# Substitutions in a minibinder against an NAD-dependent dehydratase

The target is an NAD-dependent dehydratase from Bacteroidota: MKKKIIIIGANGRISRHLIDFLKENETYQLTLFSRHTKEVAEQAPDANIIQGDALDSEQLDRAIKGQDIVFVNVDGPMNKFADLIVTSMNKNNVKRLIFTTSLGIYKEIPGKFGEWNEAIIGQDLVRYREAADIIEASDLDYTVVRPSWLTDNDEMDFETTQKGESFIGTEVSRKAVAAYIRDIIESGKDVKASVGVNKPGVYDDKPSFIDFNI

The starting binder has 92 residues: SKSDLTKEFMEEQLEKIKRIMEIAGDPAKRKELARLQDELARDLGEVEGEPAQILFVFFEVIDLIIEAGDFEKLPKLNKPVRNLEKRAEKLN

Co-folded model of the target and the binder:
Amino acid sequence: MKKKIIIIGANGRISRHLIDFLKENETYQLTLFSRHTKEVAEQAPDANIIQGDALDSEQLDRAIKGQDIVFVNVDGPMNKFADLIVTSMNKNNVKRLIFTTSLGIYKEIPGKFGEWNEAIIGQDLVRYREAADIIEASDLDYTVVRPSWLTDNDEMDFETTQKGESFIGTEVSRKAVAAYIRDIIESGKDVKASVGVNKPGVYDDKPSFIDFNI
Amino acid sequence: SKSDLTKEFMEEQLEKIKRIMEIAGDPAKRKELARLQDELARDLGEVEGEPAQILFVFFEVIDLIIEAGDFEKLPKLNKPVRNLEKRAEKLN
């Protein structure tokens, strides 16, 4: 029997890289859930395609039922997404959750980079932190993923930081984040963990593609 | 649901940003300033990708400078504007 993996937010750029990595593994059966499905259906013709809204609890319940792994990559009311996902997974007895949030949600970034990040996105992080809190309070086998500032560079190198450690990496490619997610799907590692993901060796007061100061 | 940033769209936002930088310290232009800030915030929410992310950060930096009343810092951003114009030339 194939391992059943649902990708919620399948049309997102991190998700698109993950689909490319996972579709080559014949031991997986992919379900791709998003509001817009044309491109992902063409990308993964053997996947189950569900056009739906992650804010609709009935659509989520039907999509999550029978899945082995739920990966979530959405943007919006993150606290509401987290509540609906955890509720649906509990209802359907699905345990494995991998949920993308953001760097900085625990104020784990020290120094000038931390000050810069709070100034730029601090207000947005409130809902991302609330989502993480909801997930971490659950009994699910969760991984909260906290990427650095995202690039579209064609590279896969990454390093990780556990919850409670200072997170100093400023950027990471979407492809590298997807590579991390593929790795933990295969290995089963980082259960009940919150993991920062960044490009190794790139540390500064701001991401490298920002060439101006406050 | 967001779309990729085009050359034309980026050039439009940069023209608004340059106007904001020009008028930010002028009390007589407060209505125009507020309109441009609102338009930029709305329009940048419709695009994604690395150039859009850079524009978002740049706009937030300008807003922080204006809120602080530090208008003397705005000329220091002219070089970043030229760099963003160069990035726009590389878009479709």

The site combines a hydrophobic surface (target W116, I120, W149 and the loop from F209 to I214) with charged target residues such as R13, D124 and R174. The binder meets it mainly through helix 3, assisted by helix 4 and loop residues. All structures and binding changes described here are computational predictions, not experimental observations. Each round modifies the best design so far, called the parent sequence.

## Round 1: F58->W

Binder F58, in helix 3, rests against target F212. Tryptophan here is predicted to weaken affinity greatly. No reliable bound arrangement emerges, perhaps because the larger ring lacks room.

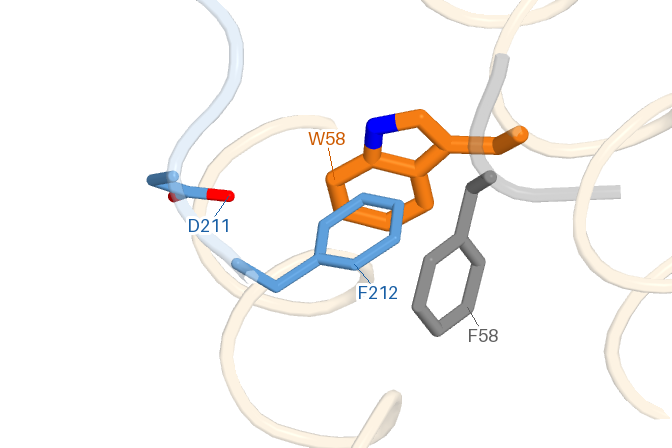
F58->W near target D211 and F212, with the old side chain gray, the new orange and target residues blue. In every panel, a dashed line is a polar contact in that particular model; a bond that most other predictions lack is treated as absent in the text.

## Round 2: F58->Y + V61->I

Both helix 3 residues contact target F212, and V61 also meets target I214. The variant is expected to bind far less tightly than the parent sequence. Its placement is uncertain; both substitutions add bulk, and either could be responsible.

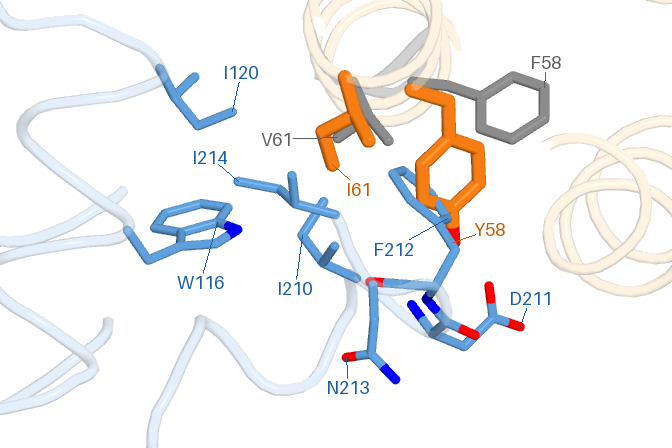
F58->Y + V61->I overlaid on the earlier pose, near target F212 and I214.

## Round 3: K2->R + S3->R

In the binder's N-terminal loop, K2 grazes target D75 and S3 has no consistent partner. Per the model, the pair probably enhances recognition, and both are carried forward. Binder R2 forms a salt bridge with target D75, while R3 remains unpaired. The bridge is a plausible cause, although neither substitution is tested alone.

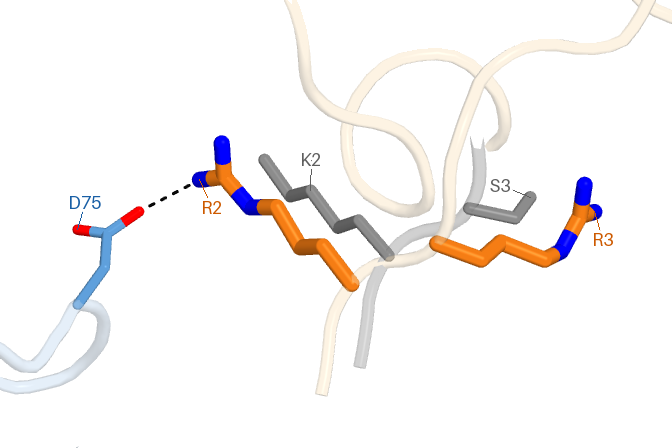
K2->R + S3->R with target D75.

## Round 4: E50->R

Binder E50, early in helix 3, lightly touches target R13, T151, D152 and F209. Arginine sharply lowers predicted affinity. The model finds no dependable pose, possibly because the reversed charge repels target R13 and nearby R174.

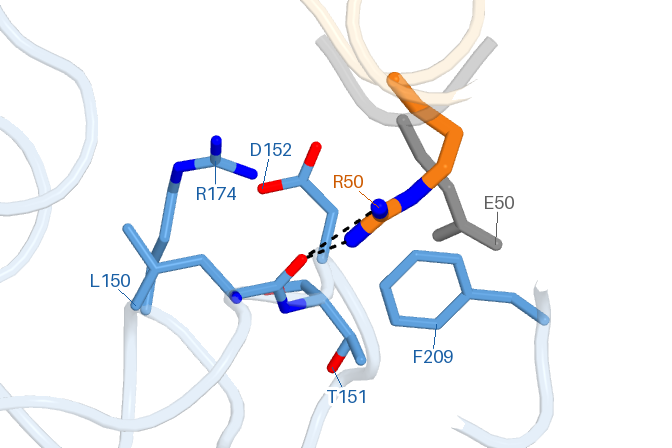
E50->R among target T151, D152, R174 and F209.

## Round 5: E48->L + I54->M

Binder loop residue E48 brushes target R13, while I54 in helix 3 lies against target F209 and F212. This variant is computed to bind much less tightly than the parent sequence. Without a credible complex, the lost charge and the altered hydrophobic shape remain equally possible causes.

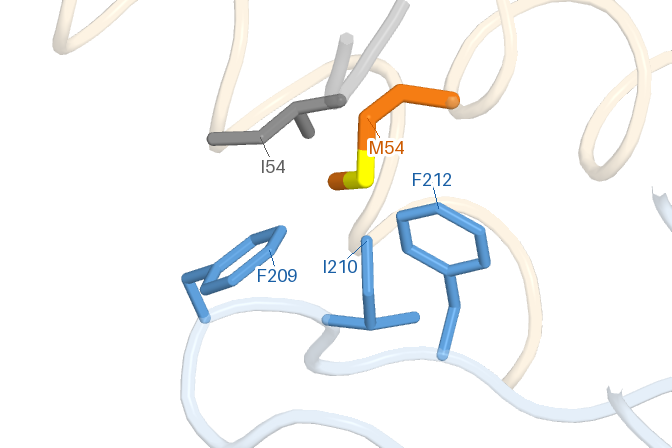
I54->M overlaid on the earlier pose, beside target F209, I210 and F212.

## Round 6: Q53->H

Binder Q53, in helix 3, leans on target W149 and hydrogen-bonds to the backbone of target L150. According to the model, histidine severely impairs recognition. No clear binding mode remains, suggesting that the rigid ring cannot reproduce the reach of glutamine's amide.

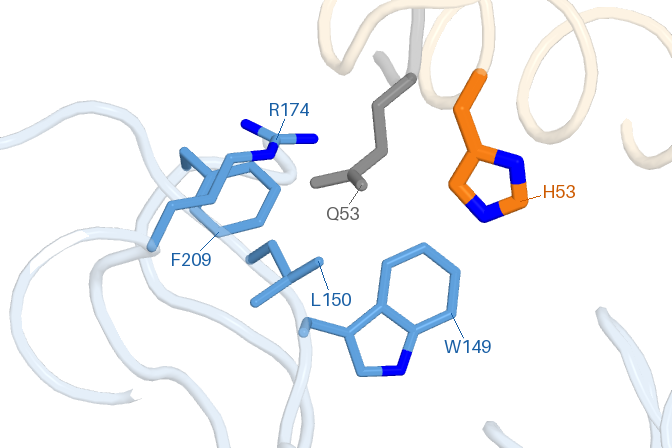
Q53->H with target W149, L150 and R174.

## Round 7: V57->F + L64->F

On helix 3, V57 nestles among target W116, I120, W149, I210 and F212, and L64 contacts target A119 and I214. Predicted affinity falls steeply with the two phenylalanines. The binder cannot be placed reliably; crowding at enclosed position 57 seems likely, though position 64 may contribute.

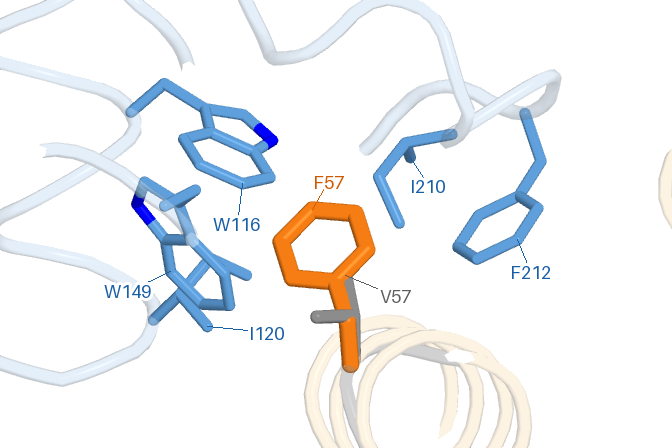
V57->F overlaid on the earlier pose, among target W116, W149 and F212.

## Round 8: E60->K

Binder E60, in helix 3, only skims target I120. The lysine variant is predicted to bind more tightly and becomes the parent sequence. K60 packs against target I120, and binder Q53 gains a hydrogen bond to target R174. Lysine's methylene chain plausibly suits the isoleucine, and its charge the nearby target D124.

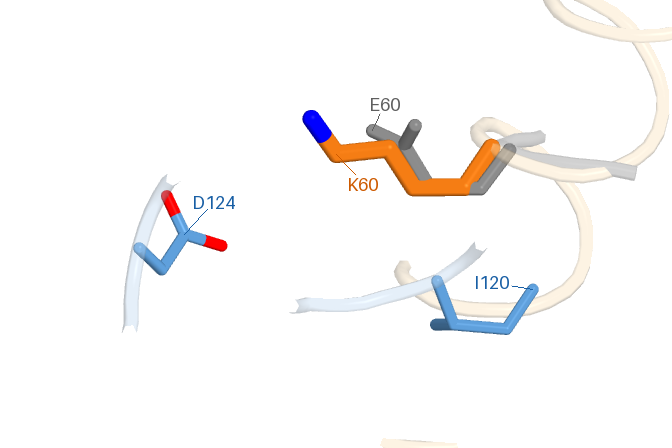
E60->K beside target I120 and D124.

## Round 9: V57->W + K60->V

Binder V57 occupies its hydrophobic pocket, and K60 lies along target I120. The model indicates a large loss of recognition for this pair. No trustworthy pose results. Tryptophan may overfill the pocket, while valine gives up lysine's length and charge.

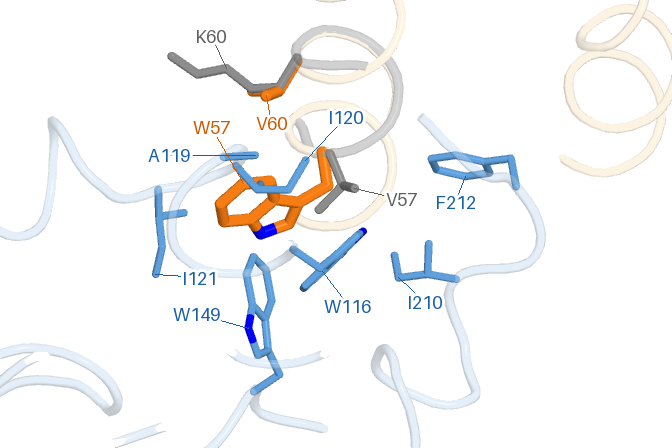
V57->W + K60->V overlaid on the earlier pose, near target W116, I120 and W149.

## Round 10: D4->W + N83->Y

Binder loop residue D4 forms a salt bridge with target R13, and N83 in helix 4 hydrogen-bonds to target D211. Together the substitutions greatly weaken computed affinity. W4 merely grazes the arginine, and Y83 rests on the aspartate without a hydrogen bond. Binder R2 also loses its salt bridge and Q53 both hydrogen bonds, so the rings appear to compensate poorly for lost polar pairing.

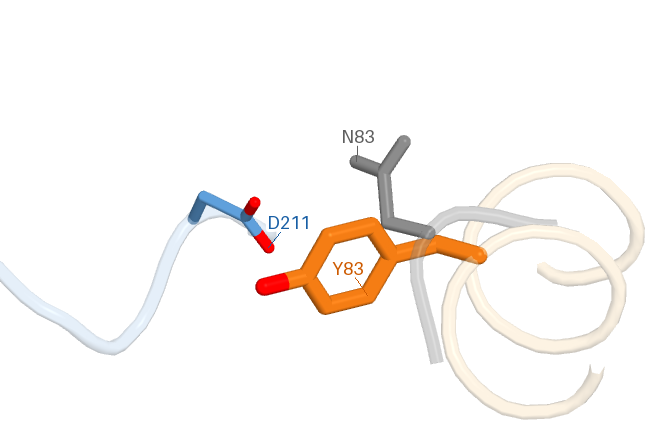
N83->Y beside target D211.

## Round 11: G49->N

Binder G49, in the loop before helix 3, makes slight contact with target R13, D152 and R174. The asparagine variant is expected to bind less tightly than the parent sequence. N49 brushes only target R13, and binder Q53 loses its bond to target R174. This turn may need glycine's small size or backbone freedom.

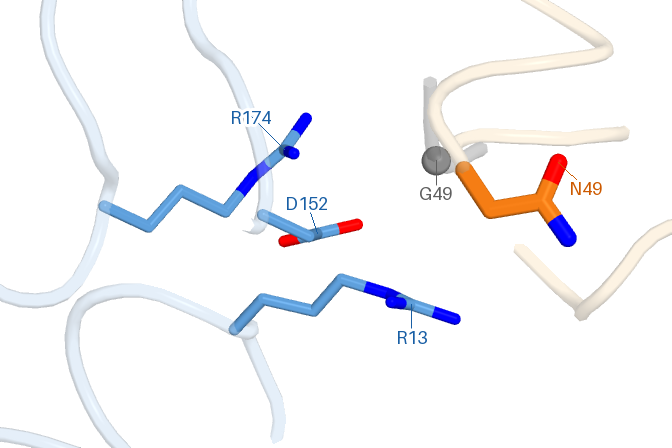
G49->N with target R13, D152 and R174.

## Round 12: I54->A

Binder I54 sits against target F209 and F212. Per the model, alanine probably impairs recognition. A54 scarcely reaches target F209, I210 and F212, and binder L64 parts from target I214. New contacts from binder Q53 and R87 to target F209 apparently cannot replace the missing hydrophobic bulk.

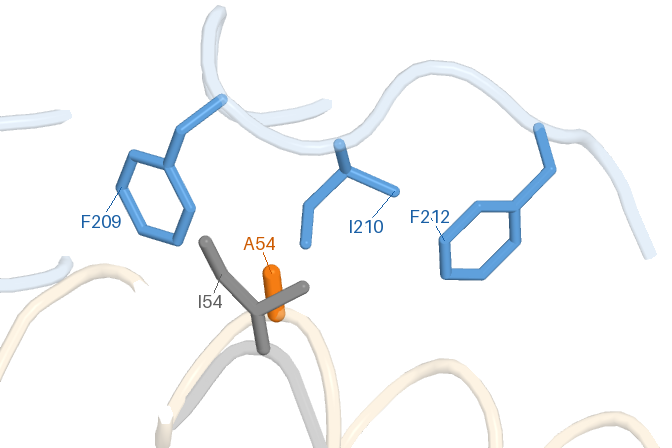
I54->A facing target F209, I210 and F212.

## Round 13: F58->V + L77->I

Binder F58 contacts target F212, while L77 in helix 4 grazes target F212 and N213. Predicted affinity stays about the same, and the pair is not kept. V58 still meets target F212, binder I77 and K76 reach target I214, and binder E48 bonds to the backbone of target R13. These gains may be offset as binder I54 leaves target F212 and binder L64 leaves target I214.

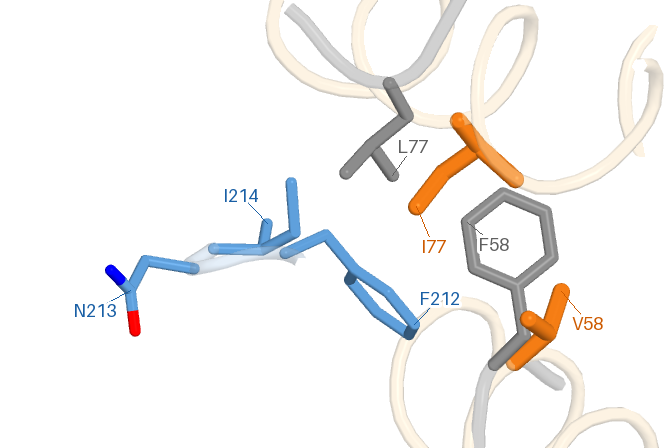
F58->V + L77->I near target F212, N213 and I214.

## Round 14: R2->Q + R87->K

Binder R2 pairs with target D75, and R87 in helix 4 skims target F209. The variant is modelled to bind about as tightly as the parent sequence, which is retained. Neither new residue holds a steady contact. Binder Q53 gains packing against target F209, but binder D4, E50 and Q53 lose target R13, F209 and R174, respectively. The contacts do not explain this tolerance, which suggests that the R2 bridge is dispensable.

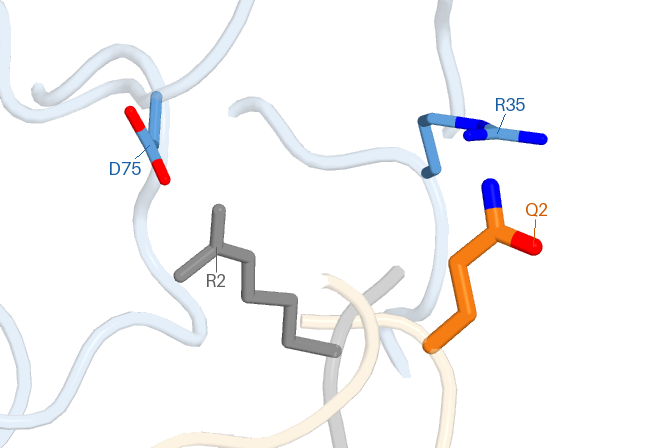
R2->Q with target R35 and D75.

## Round 15: F58->L

Binder F58 still presses against target F212. In the model, leucine probably enhances recognition, and it enters the parent sequence. L58 keeps that contact, binder E48 gains two hydrogen bonds with target R13, and binder F56 reaches target W149, although binder D4 loses its salt bridge and I54 its contact with target F212. A compact aliphatic side chain may let helix 3 seat better than an aromatic one does.

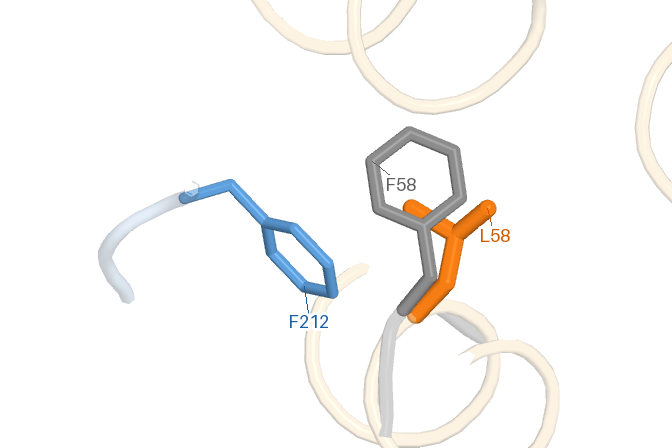
F58->L beside target F212.

## Round 16: K60->R

Binder K60 lies on target I120 and now also forms a salt bridge with target D124. Arginine leaves predicted affinity essentially unchanged and is not adopted. R60 preserves both interactions and adds a hydrogen bond to the backbone of target I120, so either long cationic residue seems adequate.

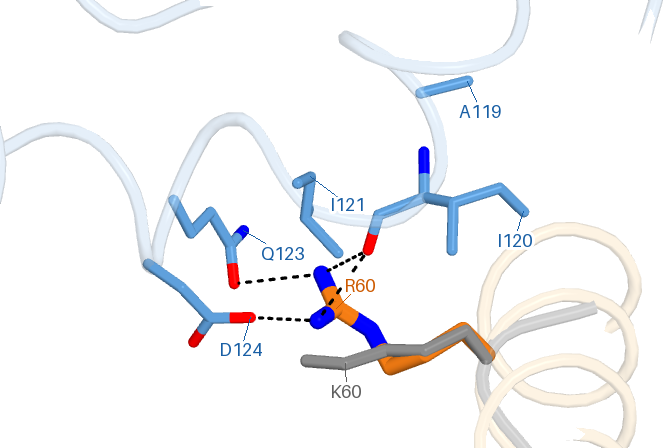
K60->R near target I120 and D124.

## Round 17: G49->N

With L58 now in place, binder G49 still lightly touches target R13, D152 and R174. The variant is predicted to bind far less tightly than the parent sequence. N49 packs against target R13, and binder I54 against target I210. The backbone of binder E48 switches its hydrogen bond from target R13 to R174, while binder Q53 and F56 lose target R174 and W149, respectively. Again, a side chain here appears to disturb the neighbouring polar network.

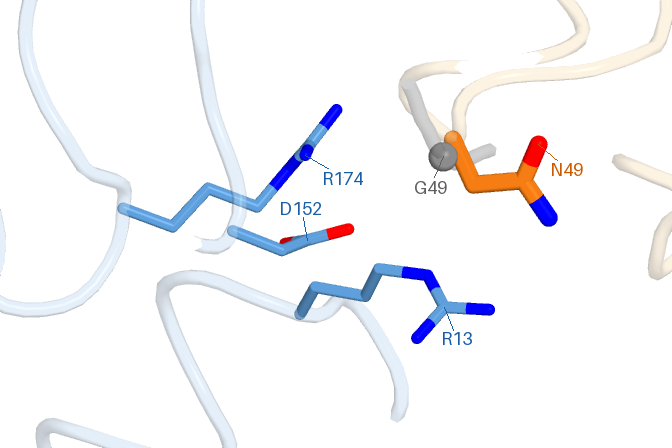
G49->N among target R13, D152 and R174.

## Round 18: V57->L

Binder V57 remains surrounded by target W116, I120, W149, I210 and F212. By the model's estimate, leucine strongly impairs recognition. L57 touches the same residues, and binder Q53 and I54 gain packing. However, binder E48 and Q53 lose hydrogen bonds to target R13 and R174, and binder E50 leaves target F209. One extra carbon may be enough to displace the helix.

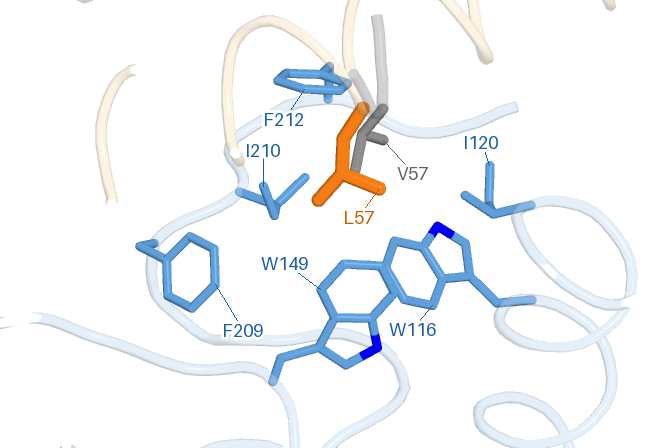
V57->L among target W116, I120, W149, I210 and F212.

## The final design and what the target favors

The best design combines K2->R + S3->R + F58->L + E60->K and is predicted to bind far more tightly than the start, with a confidently modelled interface.

Its sequence is: SRRDLTKEFMEEQLEKIKRIMEIAGDPAKRKELARLQDELARDLGEVEGEPAQILFVLFKVIDLIIEAGDFEKLPKLNKPVRNLEKRAEKLN

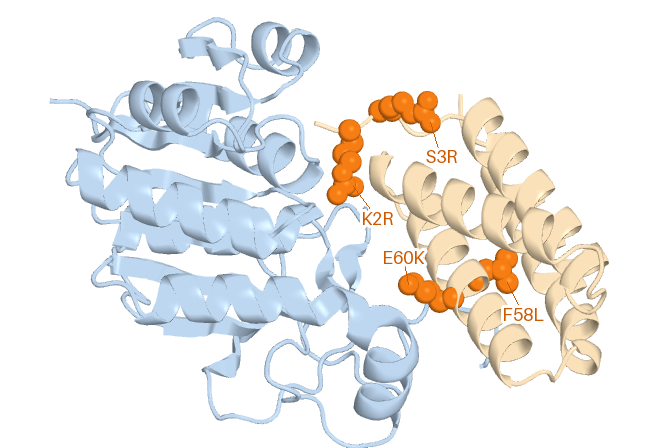
The final complex, with the target pale blue, the binder pale orange and substituted side chains as orange spheres.

The predictions favor a closely fitted hydrophobic face on binder helix 3: valine at 57, isoleucine at 54 and leucine at 58, supported by F56, V61 and L64. From helix 4, binder L77 and P80 help cover target F212.

Around this core, they favor glutamine at 53 for hydrogen bonds to target L150 and R174, lysine or arginine at 60 for target I120 and D124, and glycine at 49. Binder E48 and N83 supply further hydrogen bonds, to target R13 and D211, although neither is tested alone. The changes to avoid, on these predictions, are extra bulk at 57 or 58, truncation at 54, histidine at 53, asparagine at 49 and charge reversal at 50.